Nanobody mutations against the ribosome-associated translation inhibitor RaiA

The target is RaiA from a Gemmatimonadota bacterium: MKVEIVARHCELDDALREKAESIVDRWPRYDSSASHARLAFDVQGSSHTVDAQVWRDRHEPVAAKGEGGDFRAALDEVDERIRRILRKDKQKRSKHQTEPADFPG

The starting nanobody, numbered sequentially rather than by an antibody scheme: QVQLQESGGGLVQPGGSLRLSCAASGSISSIFAMGWYRQAPGKQREPVAISFRGEVMWYAEPVKGRFTISRDNAQNKVYLQMNSLKPEDTAVYYCWLQESDESPRSWGQGTQVTVSS

In silico complex, binder last:
């Protein structure tokens, strides 16, 4: 799986970059259509954020944001949210594939 | 409550261009994503283009290279520039806005685009 890592107002050490890449490589286990991800790391004061966007073959992308007191915490939160979104969306698509989940009737 | 209003739809010949506009108003705390869906007669609704936080753009394969999403953050508007239009692009186009990654999307009423000789 391809990953793009962007750092804004910060620098990422090798260990954090390796952790991020390892997390992203596990996401296709939850939805095998996942093909490319972008992670944007940012810090404002003590608030650390990671924005994740995941592109999928033949499906709209998914996205989530994690926040914490350091980047490891923010990264762990965004991983949990992406895994939950990918799992839920794949299950819904395999059983009831007629319209987006939150599209009004 | 966020309210969305689309404009810019109409009748155009194949090969022509249209620019759709979507204005967001009401109490908006933040904008995580905005985008466009379309529904052709007798077909399922499908995603067209997405802008995540104004930085990341995604396009469905049938429209890549022909459609461009853009955003005016100062006015809370999103645009869909549609070039090289084909009869297959005929649909009602809906804009949507999402305030956070777990919020439901707010939807507009839709604007008709018809590509026909």

Every structure and every effect on binding described here comes from computation, not experiment.

1. Where D101E/E102L/R105K is made, the binder's predicted affinity slips. All three positions are in CDR3, and all start out in salt bridges: Asp101 with target Arg81, Glu102 with target Arg81 and Arg84, and Arg105 with target Glu60. The variant cannot be placed reliably, so its contacts are unknown. Losing the charge at 102 is the obvious suspect, but the conservative swaps could matter too.

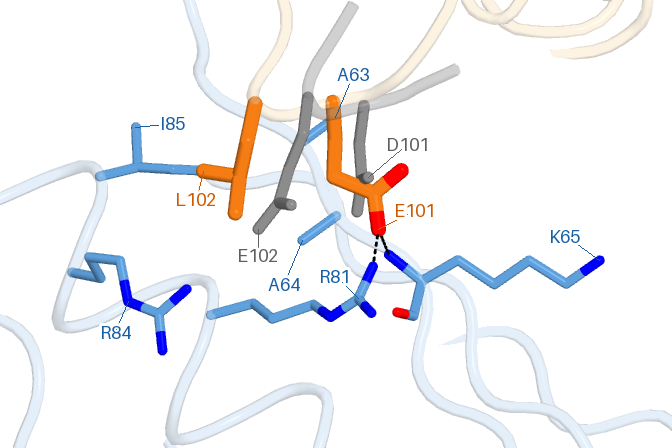
D101E and E102L near target Lys65, Arg81 and Arg84, with old side chains gray, new ones orange and target residues blue. Each close-up shows one of several predicted models, with close polar atoms joined by dashes; a bond that most other predictions lack is treated as absent in the text.

2. Computationally, the binder carrying W58Y/D101L binds less favorably than the running best, still the starting design. Trp58 in CDR2 lies against the target's Glu60–Pro61 loop, and tyrosine offers that loop a smaller ring. Leucine at 101 cannot reproduce the aspartate's salt bridge or its hydrogen bond to the backbone of target Lys65. No dependable model emerges to show which matters.

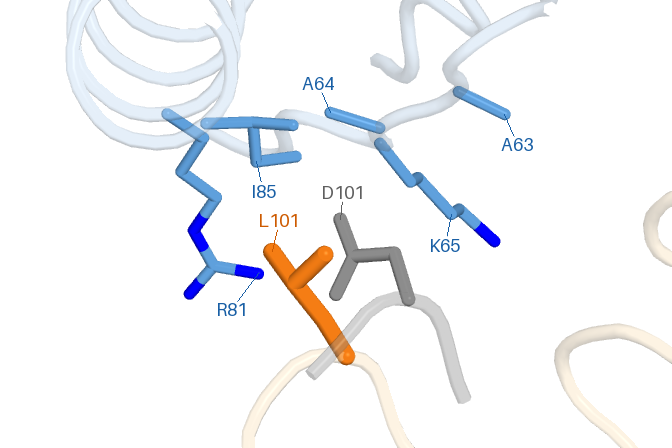
D101L beside target Ala64, Lys65 and Arg81.

3. Introduced into this binder, F32S/I50E/R53W is a predicted setback for binding. Phe32 in CDR1 covers target Ala63 and Ala64, which serine would largely leave bare. In CDR2, Ile50 rests on target Glu60 and Pro61, an awkward place for another acid, and tryptophan cannot keep Arg53's salt bridge to target Asp51. These are only plausible costs, since the variant's placement is uncertain.

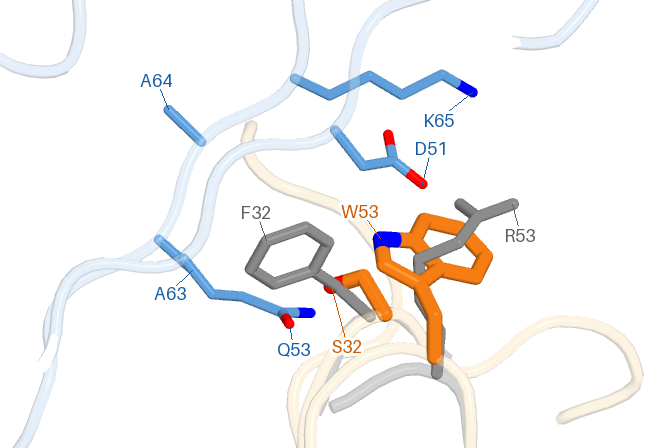
R53W and F32S laid onto the earlier pose, near target Asp51, Ala63, Ala64 and Lys65.

4. As a result of F52Y/V56Q/W58H, predicted affinity is lost. These CDR2 residues form a hydrophobic patch: Phe52 meets target Gln53, Pro61 and Ala63, Val56 meets target Gln53 and Trp55, and Trp58 covers the neighboring loop. Every replacement is more polar and may be costlier to bury, although no trustworthy complex is available to check.

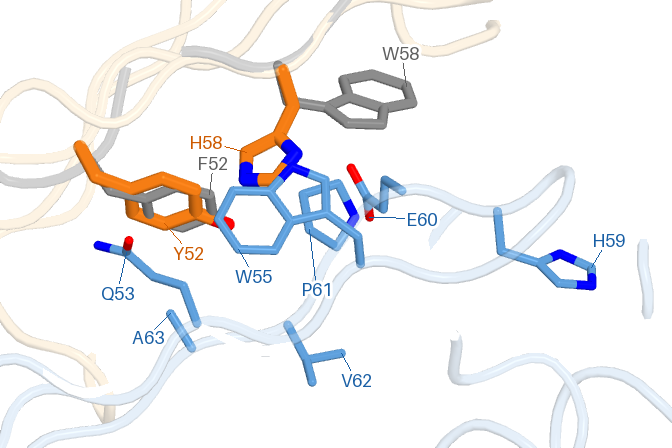
W58H and F52Y laid onto the earlier pose, with target Gln53, Trp55, Glu60 and Pro61.

5. Owing to F32L/V56I, the complex is predicted to weaken. Both mutations keep hydrophobic character, with leucine replacing the ring over target Ala63 and Ala64, and isoleucine adding a carbon beside target Gln53 and Trp55. The binding mode becomes uncertain, and the old contacts do not explain why such mild changes should hurt.

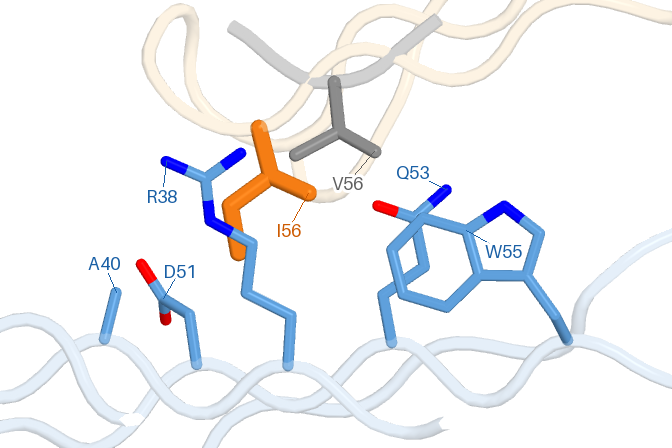
V56I near target Arg38, Gln53 and Trp55.

6. Where F32S/I50Y/R53E is made, modelled affinity drops. Serine again removes the cover over the target's alanines, tyrosine adds bulk by target Glu60 and Pro61, and glutamate reverses the charge facing target Asp51. The variant finds no convincing placement. It shares F32S with round 3, but neither round isolates that mutation.

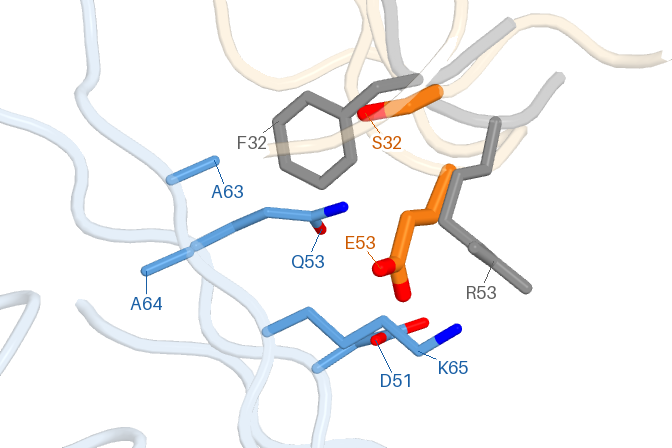
R53E and F32S laid onto the earlier pose, among target Asp51, Ala63, Ala64 and Lys65.

7. Computationally, the binder carrying R53S/M57L/E102D binds far more favorably than the running best, and replaces it. Arg53 paired with target Asp51 but also sat near the like charge of target Lys65; serine gives up both and only grazes Asp51. Position 57 in CDR2 has no persistent target contact before or after. The shorter Asp102 keeps the bridge to target Arg81 but not to Arg84. Relief of repulsion may help, yet the contacts hardly account for so large a gain, and all three mutations go forward with the credit undivided.

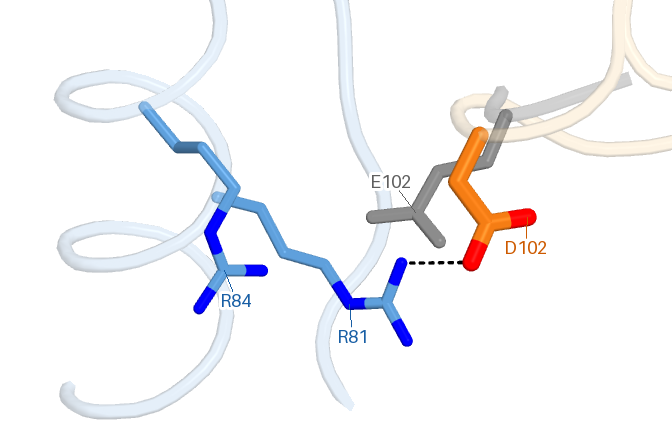
E102D beside target Arg81 and Arg84.

8. Introduced into this binder, I50V/S53E is predicted to be neutral. Valine loses Ile50's contact with target Pro61 and just brushes Glu60. Glu53 forms a salt bridge with target Lys65 but approaches target Asp51, mirroring arginine's predicament: either charge here meets both a partner and a repelling neighbor. The effects may cancel, and neither mutation is kept.

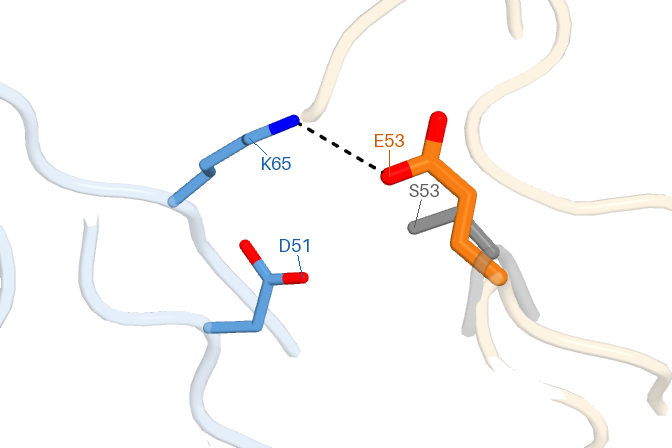
S53E between target Asp51 and Lys65.

9. As a result of F32L/D101G, predicted affinity is gained, and this becomes the running best. Leu32 lies against target Ala64 and Lys65, shifted from the phenylalanine's Ala63 and Ala64. Gly101 surrenders the aspartate's packing, backbone hydrogen bond and salt bridge, and scarcely reaches target Arg81.

Elsewhere, binder Ser53 now hydrogen-bonds to target Asp51, while in CDR3 Gln98 bonds to the backbone of target Ala63 and Ser100 settles against target Lys65. Binder Ile50 and Val56 lose their packing on target Pro61 and Gln53, respectively. Glycine may let CDR3 seat differently, but it is not tested alone. F32L was also in the losing variant of round 5, so its companions evidently matter.

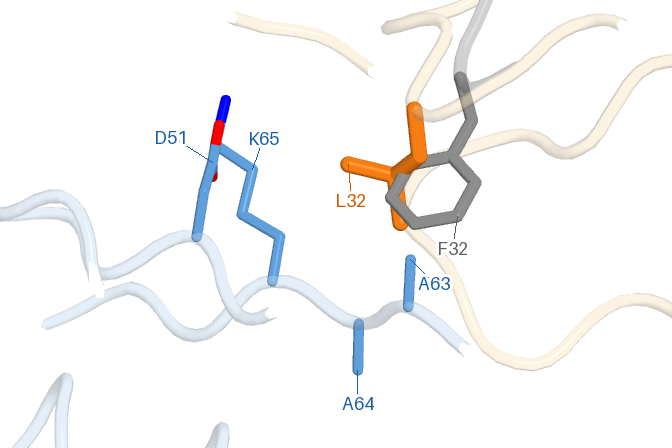
F32L with target Ala63, Ala64 and Lys65.

10. Owing to S30D/S53T, the complex is predicted to stay about as strong as before. Ser30 in CDR1 is at the edge of contact with target Lys65, and aspartate makes a salt bridge there. Thr53 keeps the hydrogen bond to target Asp51 and adds one to target Gln53. Such polar contacts may only repay the cost of displacing water. The running best is unchanged.

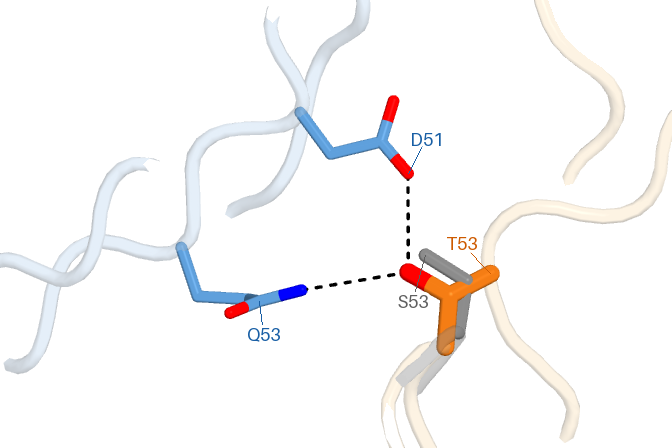
S53T beside target Asp51 and Gln53.

11. Where L32E/G101L/P104A is made, predicted affinity falls steeply. Glu32 trades hydrophobic packing for a salt bridge to target Lys65, and Leu101 moves onto target Ala63 and Ala64. CDR3 position 104 only skims target Asp102 as either residue. Binder Tyr37, Ile50 and Trp58 gain some packing, but the Ser53, Gln98 and Ser100 contacts acquired in round 9 all vanish. That suggests the arrangement along this target strand is worth more than the new contacts.

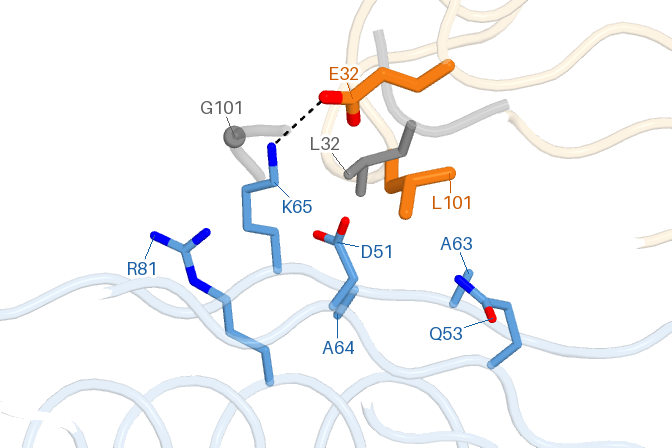
L32E and G101L near target Ala63, Ala64, Lys65 and Arg81.

12. Computationally, the binder carrying I50D/P104T binds comparably to the running best, which stays. Ile50 was only lightly touching target Glu60 and Pro61, whereas Asp50 pairs with target Arg38. Thr104 rests on target Glu60, where proline had skimmed target Asp102. The binder adopts a different pose, so these contacts belong to an alternative arrangement and cannot be read as additions to the existing one.

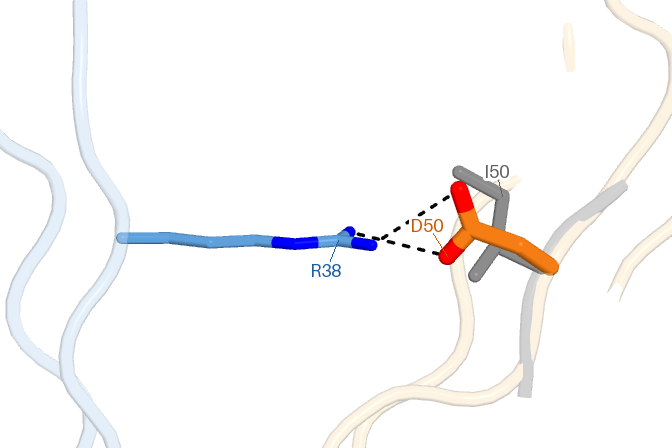
I50D and target Arg38, with the old binder laid onto the new pose.

13. Introduced into this binder, L32Y/S53D/W58Y is a major predicted setback. Tyr32 puts a large polar ring where leucine fits against target Ala64 and Lys65. Asp53 brings negative charge to serine's hydrogen-bond partner, target Asp51, and Tyr58 shrinks the cover over target Glu60 and Pro61. The complex is too uncertain to apportion blame.

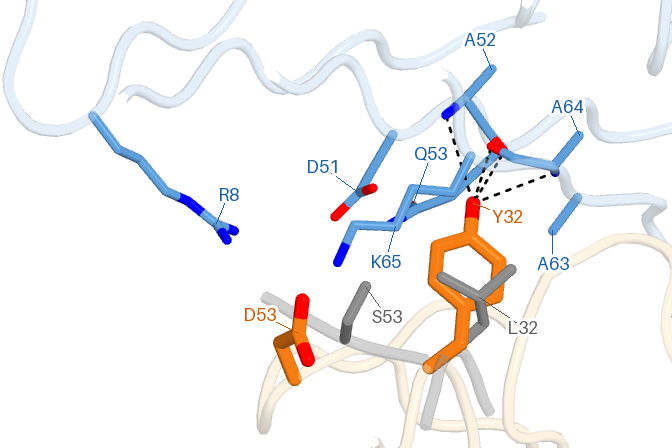
L32Y and S53D near target Asp51, Gln53, Ala64 and Lys65.

14. As a result of S53L/W58I, a great deal of predicted affinity is lost. Leucine's side chain cannot hydrogen-bond to target Asp51, and isoleucine lacks the broad face that tryptophan presents to the target's Glu60–Pro61 loop. Either could be responsible, and the variant yields no reliable structure.

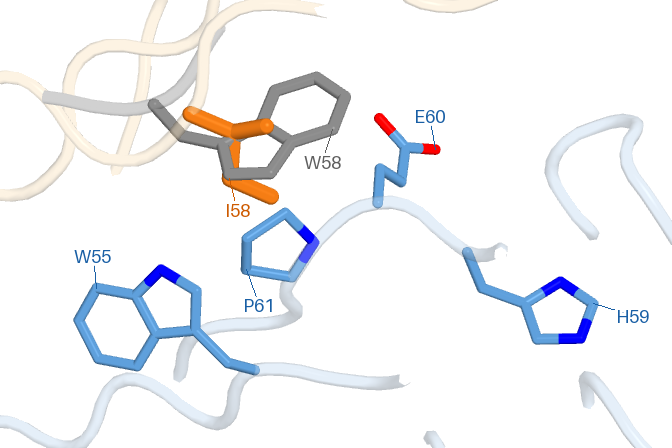
W58I laid onto the earlier pose, by target Trp55, Glu60 and Pro61.

15. Owing to S53T/W58Y, the modelled complex weakens sharply. Thr53 bonds to target Gln53 in place of Asp51, and Tyr58 still lies on target Glu60 and Pro61. Binder Ile50 gains contact with that glutamate, but binder Tyr37 leaves target Pro100, and the bridges from binder Asp102 to target Arg84 and binder Arg105 to target Glu60 break. Since S53T was tolerated alongside S30D in round 10, suspicion falls on W58Y. The larger ring may help position the whole binder.

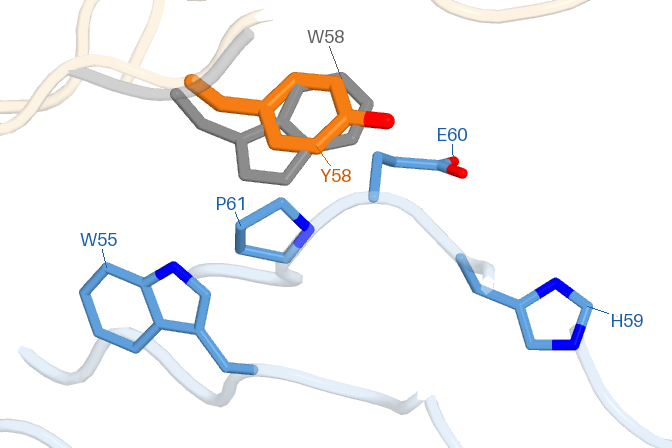
W58Y against target Trp55, Glu60 and Pro61.

16. Where D102T/R105G is made, predicted affinity plunges. In the running best, binder Asp102 bridges both Arg81 and Arg84 on the target's helix. Binder Arg105 bridges target Glu60 and the target's own Asp102, with which it also makes a backbone hydrogen bond. The mutations remove both CDR3 charges, a likely reason that no well-defined complex forms.

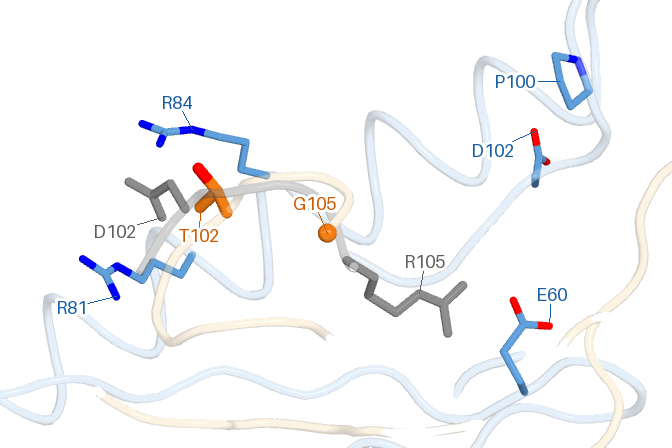
R105G and D102T with target Glu60, Arg81, Arg84 and Asp102.

17. Computationally, the binder carrying G54K/G101L/D102N binds far less favorably than the running best. Gly54 in CDR2 sits at the fringe of target Arg8 and Arg38, unwelcoming neighbors for lysine. Leucine again fills position 101, and Asn102 keeps aspartate's shape without the charge that suits target Arg81 and Arg84. Each is a possible cost, but the binder's position is unresolved.

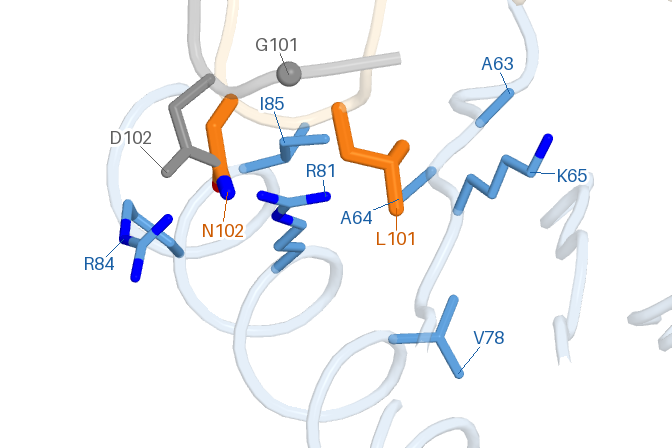
G101L and D102N laid onto the earlier pose, near target Ala64, Lys65, Arg81 and Arg84.

18. Introduced into this binder, S30P/L32W/W58A is predicted to be a severe setback. Proline constrains the CDR1 backbone near target Lys65, tryptophan may crowd leucine's site on target Ala64 and Lys65, and alanine strips away the ring over target Glu60 and Pro61. Without a credible model of the complex, these remain inferences.

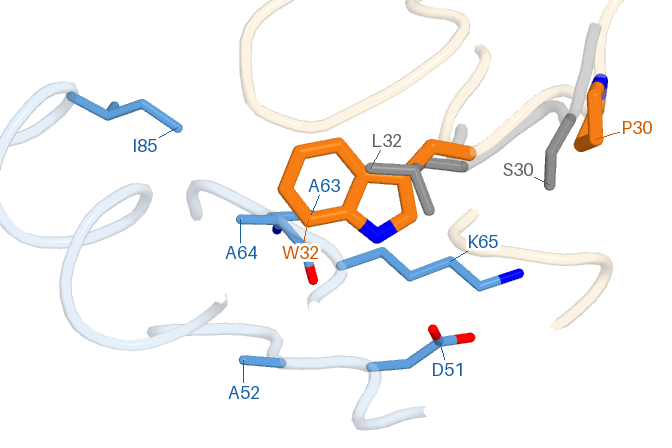
L32W and S30P laid onto the earlier pose, beside target Ala63, Ala64 and Lys65.

19. As a result of S30R/S100I, predicted affinity is greatly reduced. Arg30 brings positive charge close to target Lys65, while Ile100 leans on that lysine as serine did. Binder Ile50 gains packing on target Glu60, but framework Tyr37 loses its packing on target Glu60 and Pro100, and binder Arg105 loses its backbone hydrogen bond to target Asp102. Repulsion or added bulk at the lysine may shift the binder enough to loosen these distant contacts.

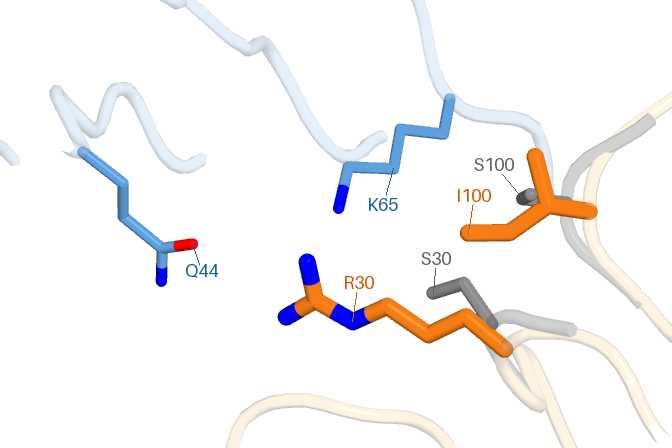
S30R and S100I near target Gln44 and Lys65.

The best design overall is that of round 9, carrying F32L/R53S/M57L/D101G/E102D. It is predicted to bind far better than the start, with a confidently modelled interface: QVQLQESGGGLVQPGGSLRLSCAASGSISSILAMGWYRQAPGKQREPVAISFSGEVLWYAEPVKGRFTISRDNAQNKVYLQMNSLKPEDTAVYYCWLQESGDSPRSWGQGTQVTVSS

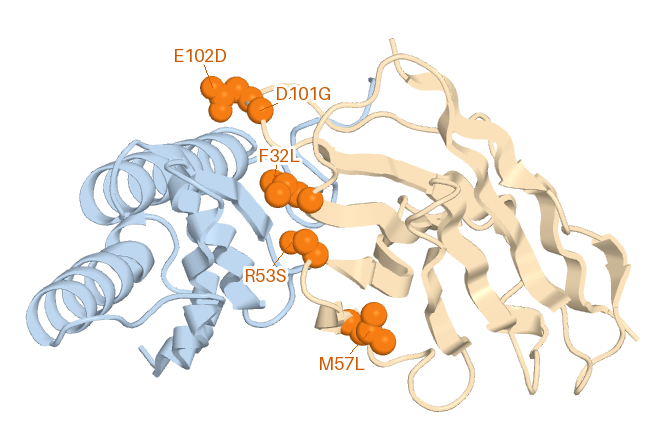
The final complex, with the target pale blue, the binder pale orange and side chains that differ from the start as orange spheres.

The predictions favor a binder that combines hydrophobic cover of RaiA's strands and Glu60–Pro61 loop with two well-placed CDR3 charges. The charges are an acid at binder position 102, aspartate in the best design, facing target Arg81 and Arg84, and Arg105 facing target Glu60 and Asp102. The cover comes from binder Trp58 on the loop, Phe52 on target Gln53, Pro61 and Ala63, Val56 on target Arg38 and Trp55, and the medium-sized Leu32 on target Ala64 and Lys65.

Small residues are favored around these anchors: serine at binder position 53 to hydrogen-bond with target Asp51, and Ser100 and Gly101 in a CDR3 whose Gln98 reaches the backbone of target Ala63. The framework, never mutated here, contributes too. Its Tyr37 and Pro47 meet target Glu60, and its Gln44, Arg45 and Trp107 engage the target's C-terminal tail.

The predictions argue against replacing binder Trp58, neutralizing position 102, putting leucine at 101, or bringing positive charge up to target Lys65. Extra salt bridges to that lysine bring no evident gain. Because every round combines mutations, these preferences are firmer as a pattern than for any single residue.